A protein surface built from helices, strands and loops poses a mixed chemical problem. Its nonpolar groups reward burial, while its charged and polar groups must find partners or stay in water. The surface in question belonged to an ABM domain-containing protein from Micrococcales, and the binder was an antibody Fv. Every structure here was modeled, so each binding effect is a prediction, not a measurement.

The target, possibly a single domain of the protein, was: MPQPDVTVVRVVPQPGRTEAVLAVMREVVPIIHEEDGNLLYTVNVEANGDIWFVEKWASREHADRHGRESSVIPILVERTTHLMQGPPEIHSLVPVPIGGAKGAL

The starting Fv was: VH: QVQLVESGGGLVKPGGSLRLSCVSSGFTERPKYMSWVRQAPGGGLEWVANIIWYYNIIYYVDSVKGRFTSSRDNTKNSLFLQLNSLRAEDTGIYYCTRTNNYRLNWGQGTLVTVSS VL: DVVLTQSPLSLPVILGQPASISCRSSQSLLRSNGNTYLNWFQQRPGQSPRRLIYKVSNRDSGVPERFSGSGSGTDFTLEISRVEAEDVGIYYCMQGLAMPSTFGQGTKVEIK

Computed backbone of the complex, before any changes:
Amino acid sequence: MPQPDVTVVRVVPQPGRTEAVLAVMREVVPIIHEEDGNLLYTVNVEANGDIWFVEKWASREHADRHGRESSVIPILVERTTHLMQGPPEIHSLVPVPIGGAKGAL
Amino acid sequence: QVQLVESGGGLVKPGGSLRLSCVSSGFTERPKYMSWVRQAPGGGLEWVANIIWYYNIIYYVDSVKGRFTSSRDNTKNSLFLQLNSLRAEDTGIYYCTRTNNYRLNWGQGTLVTVSS
Amino acid sequence: DVVLTQSPLSLPVILGQPASISCRSSQSLLRSNGNTYLNWFQQRPGQSPRRLIYKVSNRDSGVPERFSGSGSGTDFTLEISRVEAEDVGIYYCMQGLAMPSTFGQGTKVEIK
């Protein structure tokens, strides 16, 4: 069986711009949830205003296809790049489920 | 062992074009970032293009915007840089680089000379 | 663009002696995540550059302990505790905070 992919992305908005980024994410995340192989796509805000995305995909190929081909990516680039201090930090992870359901993302 | 190999450099007149290639081999993980870096005669280094691999987002230095375009072919493990409207100040050695979480790899470079 | 200014641009050294290179940034390289995105690169004669130090003070894999980095905000230093013959070359600082990434002008290290 293909191993699920876990991708964690951190973005750092310009000072005072976190809510503007979230507004764009509220529009596009439901579209991402309908993409083939998306198992989880969550948006989390750190106290300093940084935004963390925790993503789970059915396989690494599904995650790669999302990043490469998703219709959402050009929209995100156009509408959010000017709101950021720099590029996203992206971590492609291999899940290591430990225990039962509570050890699996 | 991992390897990056650039090719496609050469001598070209101002206003001309070249297409550079960077072929990756031996890597077991996809990159986080790839880039094109050039080195002028005399030693200065300049990031020409930074590629955020996951999203295929490309940042260019202002001096090349509209003239240079980077692209890729994942089936051939290849990154490309199309150099258009070349100027004398574009002369230099062009390197590709590849980053994963902890390593930054450089190719050997390919020489681009823009001269009348 | 973020401008990095290195000093000195030429550094004659004596084997076995310490050497120090400074880099100053036109703006803070501290990101709100607590990381400072200043790196150091070495280019030996006839070779491609290689990274020595990332995030101010972290040595890359295989980099000898005689190399160390320090600094904060806008001011950074690369130190070589005891220069060896293989340390001849050009050293660059580089910032990875703002796009496009930028390098300092380079410091040429050569044996007296």

Binder residues are marked HC (heavy chain) or LC (light chain) and numbered sequentially along each chain; unmarked residues belong to the target. Each mutant was made from, and compared with, the parent sequence, meaning the best design up to that point. The starting Fv had no reliably modeled position on the target.

Taken together, HC Y54F in CDR-H2 and LC L97K in CDR-L3 appeared to disfavor predicted binding. One substitution removed a hydroxyl and the other put a charge in place of a hydrocarbon. Neither the mutant nor the parent sequence docked convincingly, so contacts could not explain the decline.

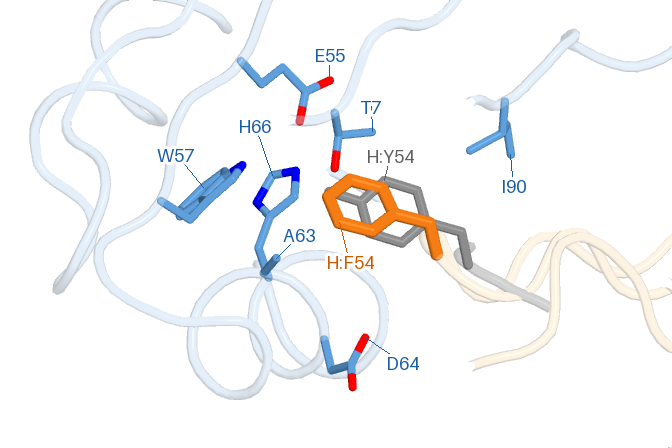
HC Y54F is shown with Glu55, Ala63, His66 and Ile90, with the old side chain gray, the new one orange and target residues blue. Throughout, dashed lines are the polar contacts of just the one model drawn; the text follows the consensus of the predictions, so the two can differ.

Once LC R31N was introduced in CDR-L1, the Fv became a weaker binder by prediction. A long cation gave way to a short, neutral amide, but with docking still uncertain, no lost partner could be identified.

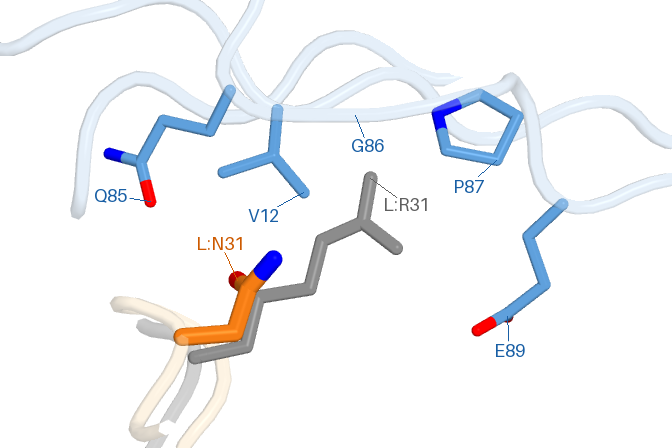
LC R31N is shown with Val12, Gln85, Pro87 and Glu89.

The mutant combining HC E29Y in CDR-H1 with HC Y54T was predicted to bind the target worse. It gained a ring in one loop and lost a ring in another, without settling on the target. The two effects could not be separated.

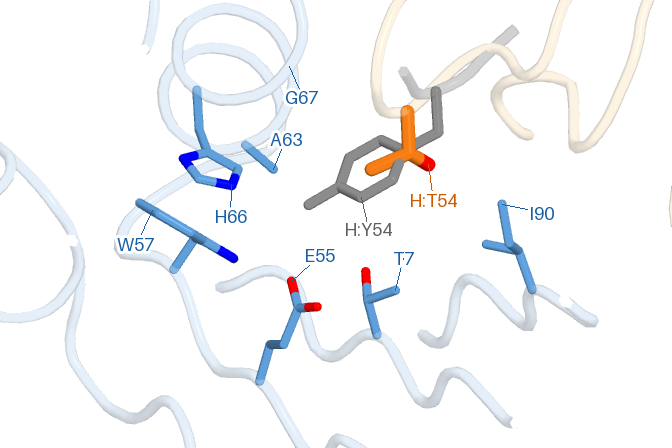
HC Y54T is shown with Glu55, Ala63, His66 and Ile90.

On its own, HC Y59L in CDR-H2 appeared to disfavor modeled binding. Leucine kept nonpolar bulk but lacked tyrosine's flat face and hydroxyl. No trustworthy structure showed which of these mattered.

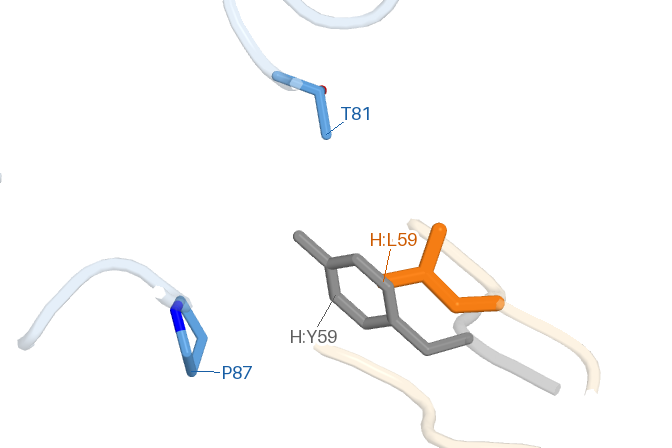
HC Y59L is shown with Thr81 and Pro87.

With LC S32L in CDR-L1, the Fv became a weaker predicted binder. A small hydrogen-bonding side chain was replaced by a larger, greasy one. Placement remained unresolved, and the parent sequence was still the starting Fv.

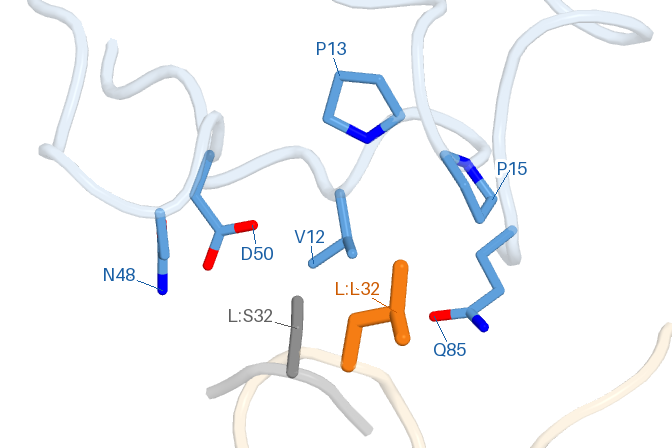
LC S32L is shown with Val12, Asn48 and Asp50.

The LC M99F mutant, altered in CDR-L3, was predicted to bind the target better. A credible complex now emerged, with LC Phe99 resting against Pro87 in a target loop. Aromatic faces pair well with proline rings, and the rigid phenyl group may have supplied an anchor that flexible methionine could not. This mutant became the parent sequence.

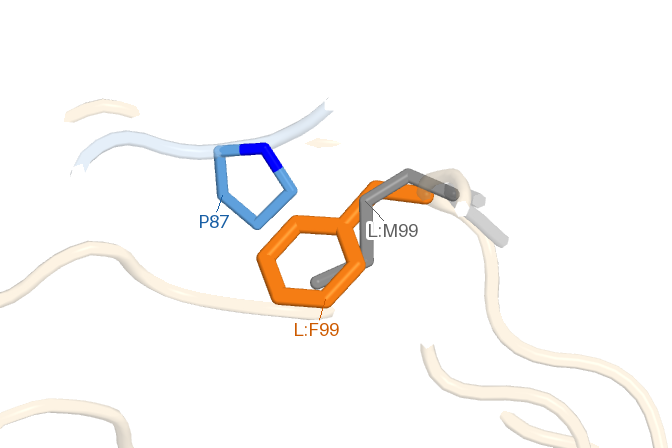
LC M99F is shown with Pro87.

Taken alone, HC I57Y in CDR-H2 appeared to work against predicted binding. HC Ile57 had nestled against Ile73 and Val77 on a target helix, whereas the mutant had no dependable docking. That aliphatic patch probably suited a compact, branched side chain better than a long ring.

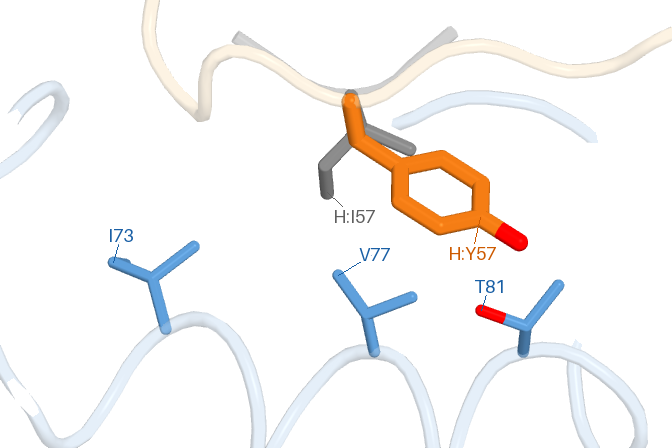
HC I57Y is shown with Ile73, Val77 and Thr81.

Once HC Y55F and HC I57S were introduced together, the Fv was expected to be a much weaker binder. HC Tyr55 had lain against Ile73, Pro88 and Ile90, next to the patch covered by HC Ile57. The mutant lost its defined placement. Shrinking isoleucine to serine plausibly removed useful burial, although the missing tyrosine hydroxyl could also have contributed.

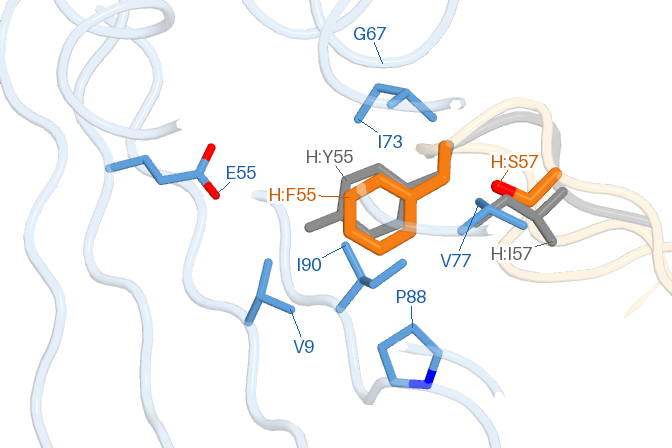
HC Y55F and HC I57S are shown with Ile73, Val77, Pro88 and Ile90.

The LC F99V mutant bound the target far worse in the prediction. With the phenyl ring gone from Pro87, the complex again became uncertain. Since neither methionine nor valine had supported a clear complex, this position seemed to need an aromatic face rather than hydrophobicity alone.

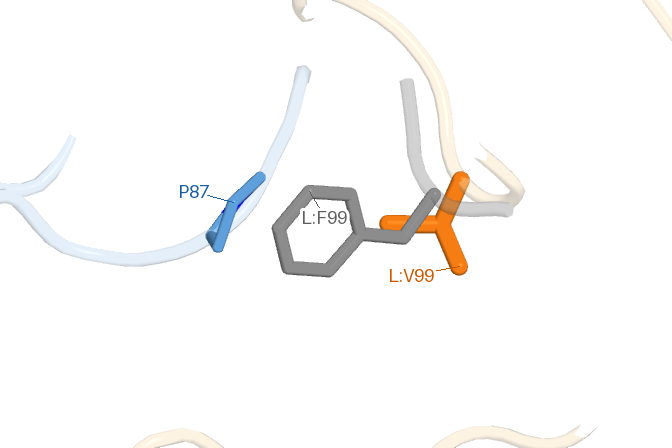
LC F99V is shown with Pro87.

Taken on its own, HC Y54F appeared to be binding-neutral in the model. HC Tyr54 had touched Thr7, Ala63, His66 and Ile90 and hydrogen-bonded to Glu55. Phenylalanine gave up Thr7 and the bond but kept the rest and added Gly67, while HC Arg30 stopped packing against Arg60. The hydroxyl seemed worth little, perhaps because its bond merely replaced bonds to water. The parent sequence was retained.

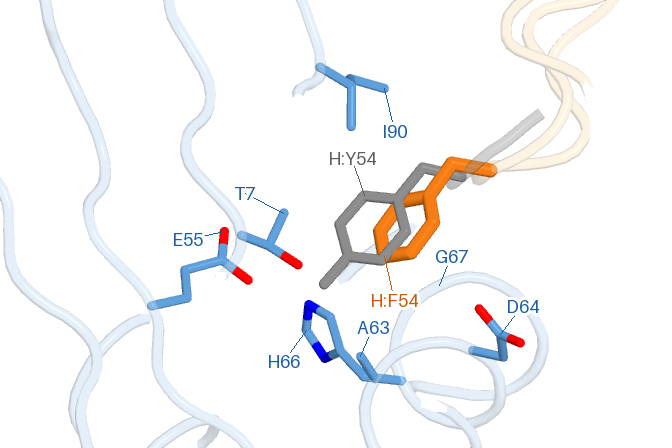
HC Y54F is shown with Thr7, Glu55, Ala63, His66, Gly67 and Ile90.

With HC R30K in CDR-H1, the Fv became a tighter predicted binder. Arginine had formed a salt bridge with helical Asp64 and hydrogen bonds to Thr7 and Ser92, but it also pressed against the like-charged Arg60. Lysine kept only the salt bridge, so relief from repulsion may have outweighed the lost bonds. Nearby, HC Tyr54 traded Thr7 and Glu55 for a hydrogen bond to the Ala63 backbone, and HC Tyr55 reached Gly67. LC Tyr37 lost its bond to Glu89. The substitution was carried forward.

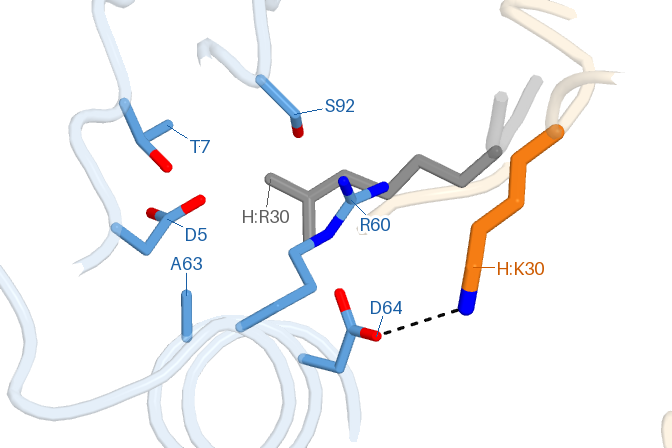
HC R30K is shown with Thr7, Arg60, Asp64 and Ser92.

The mutant pairing HC I52L in CDR-H2 with HC N101D in CDR-H3 was predicted to bind better. Isoleucine had covered Pro87 and Pro88, while leucine, which branches farther from the backbone, reached Pro88 and the strand residue Ile90. HC position 101 made no lasting target contact with either side chain. Improved nonpolar fit was plausible, but an indirect effect of the new charge could not be excluded. Both substitutions entered the parent sequence.

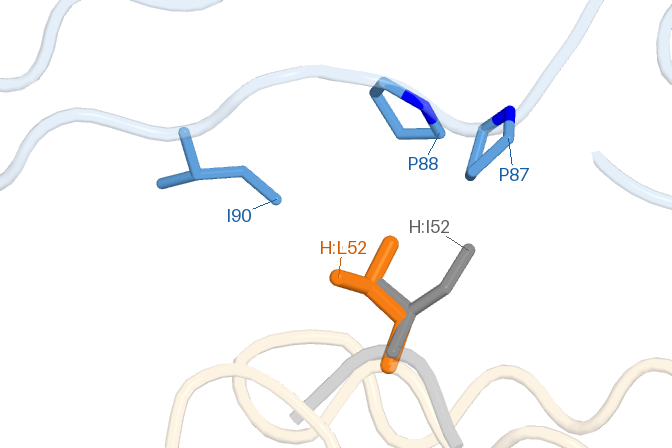
HC I52L is shown with Pro87, Pro88 and Ile90.

By itself, HC Y54R appeared to disfavor predicted binding strongly. Arginine kept Ile90, touched Thr7 and formed a salt bridge with Glu55 on a strand, but abandoned tyrosine's contacts with Ala63 and Gly67. Elsewhere, HC Tyr59 gained Thr81, HC Tyr55 left Pro88, and LC Ser32 lost its hydrogen bond to Asp50. Reaching Glu55 may have cost more in desolvation and disturbed fit than the ion pair repaid.

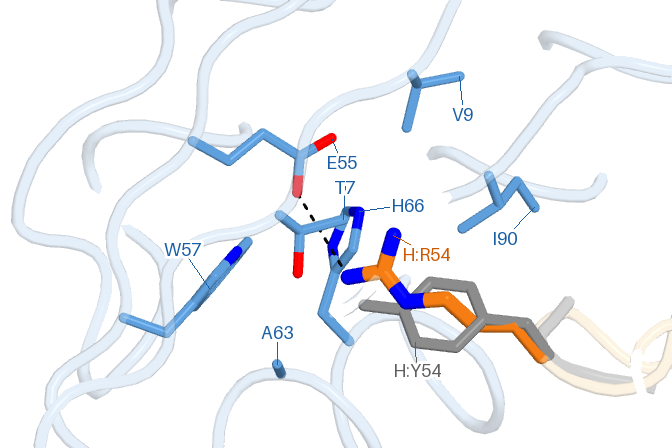
HC Y54R is shown with Thr7, Glu55, Ala63 and Ile90.

Once HC Y33W was introduced in CDR-H1, the Fv became a tighter binder by prediction. Tyrosine had only grazed Pro87 and Pro88, whereas tryptophan packed properly against Pro87. The broader indole probably closed a gap, giving this proline another aromatic partner. The substitution was kept.

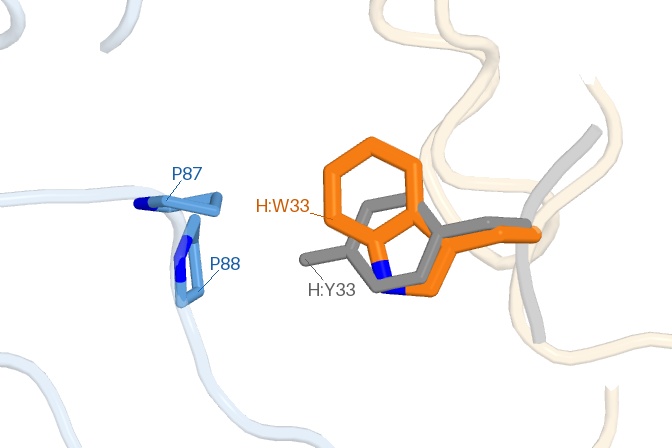
HC Y33W is shown with Pro87 and Pro88.

The mutant carrying HC Y54I and LC A98Y in CDR-L3 was predicted to bind far worse. Isoleucine retained Ile90 but lost Gly67 and Ala63, including the backbone hydrogen bond, and HC Tyr55 slipped off Pro88. LC Tyr98 merely brushed Gln85, as alanine had. Losing the helix contacts without replacement may have been costly, though the added LC bulk could have shared the blame.

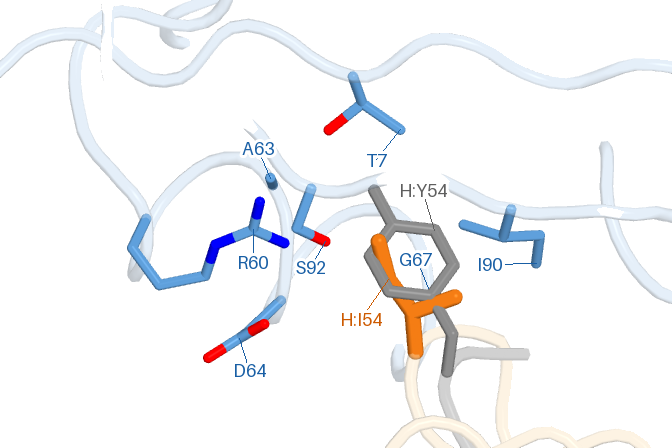
HC Y54I is shown with Ala63, Gly67 and Ile90.

Taken together, HC Y54K and LC P100I in CDR-L3 appeared to favor predicted binding. Lysine also gave up Ala63 and Gly67, but it lay against Ile90 and formed a salt bridge with Asp64, a different partner from the one arginine had found. HC Tyr55 again left Pro88, so that loss alone was unlikely to explain the earlier declines. LC position 100 had no persistent target contact before or after, yet neighboring LC Phe99 gained Thr81, Met84 and Gln85. Removing proline may have let that loop settle closer. Neither substitution could be credited alone, and both were carried forward.

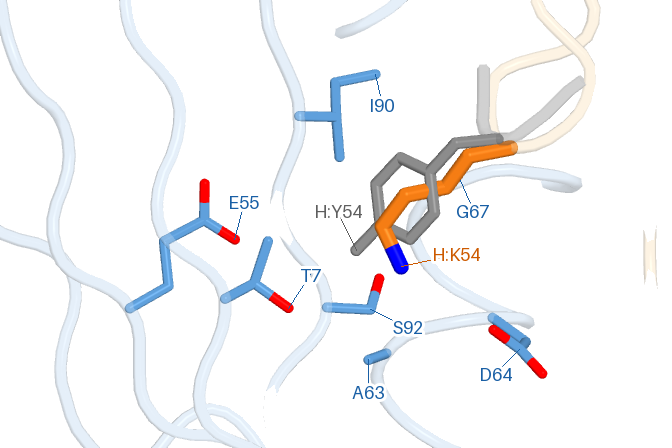
HC Y54K is shown with Ala63, Asp64, Gly67 and Ile90.

With HC I57T, the Fv became a weaker predicted binder. Threonine kept Val77 but no longer reached Ile73, and LC Phe99 lost Gln85. Threonine is branched like isoleucine but smaller and more polar. Along with the tyrosine and serine mutants, it suggested that this patch required both the right size and a hydrocarbon surface.

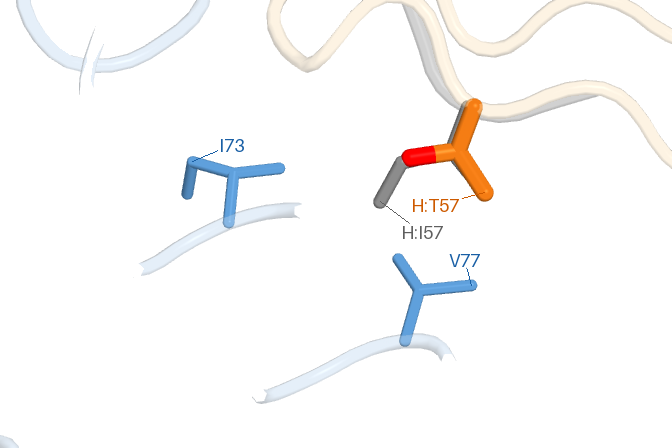
HC I57T is shown with Ile73 and Val77.

The mutant joining HC L52Y with LC S32L was predicted to bind the target far worse. HC Leu52 had fitted against Pro88 and Ile90, and LC Ser32 had hydrogen-bonded to Asp50, but the mutant could not be placed reliably. Tyrosine may have crowded the interface, and leucine offered no donor for the carboxylate. LC S32L had also fared poorly alone in the starting Fv, but its share of this decline was unknown.

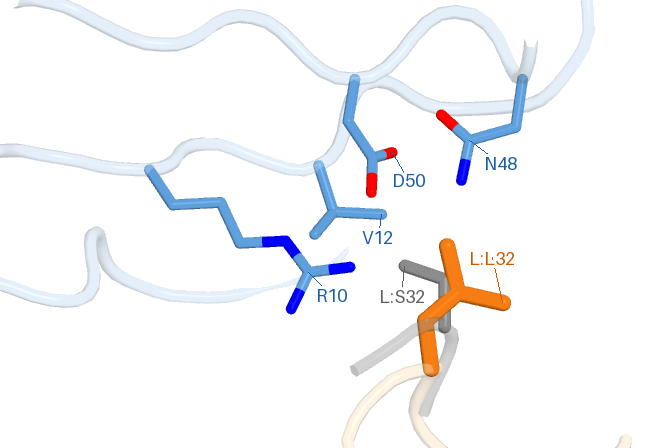
LC S32L is shown with Arg10, Val12, Asn48 and Asp50.

The best design overall carried HC R30K, Y33W, I52L, Y54K and N101D, with LC M99F and P100I. It had a confidently modeled interface and was predicted to bind far better than the starting Fv.

Its sequence was: VH: QVQLVESGGGLVKPGGSLRLSCVSSGFTEKPKWMSWVRQAPGGGLEWVANILWKYNIIYYVDSVKGRFTSSRDNTKNSLFLQLNSLRAEDTGIYYCTRTNDYRLNWGQGTLVTVSS VL: DVVLTQSPLSLPVILGQPASISCRSSQSLLRSNGNTYLNWFQQRPGQSPRRLIYKVSNRDSGVPERFSGSGSGTDFTLEISRVEAEDVGIYYCMQGLAFISTFGQGTKVEIK

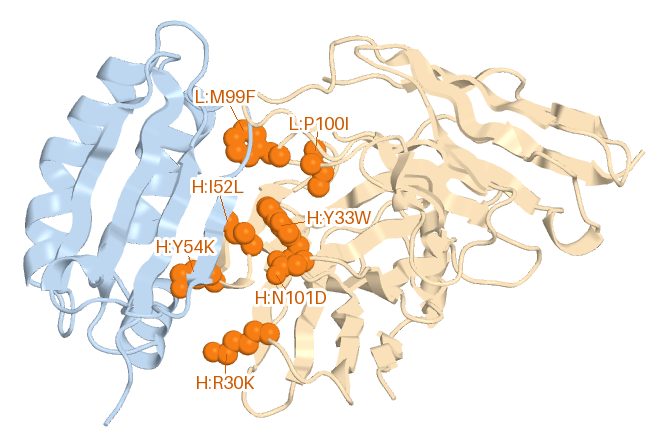
The whole final complex is shown with the target pale blue, the binder pale orange and the side chains that differ from the start as orange spheres.

For this target, the predictions favored aromatic rings around Pro87, supplied by LC Phe99, HC Trp33 and HC Tyr59. Beside them, they favored medium-sized aliphatic side chains: HC Leu52 against Pro88 and Ile90, and HC Ile57 against Ile73 and Val77. HC Tyr55 spanned these patches.

Polar partners completed the modeled interface. HC Lys30 and HC Lys54 paired with Asp64, LC Ser32 bonded to Asp50, and LC Arg31 and LC Asn33 engaged Glu89. HC Lys32 bonded to the Ile90 backbone, although neither it nor LC Asn33 was ever varied.

The predictions argued against small or flexible replacements for the ring at LC 99, bulky or polar residues at HC 57, leucine at LC 32, and arginine at HC 30 or HC 54. Overall, they favored closely fitted nonpolar surfaces, with lysines that reached Asp64 while staying clear of Arg60.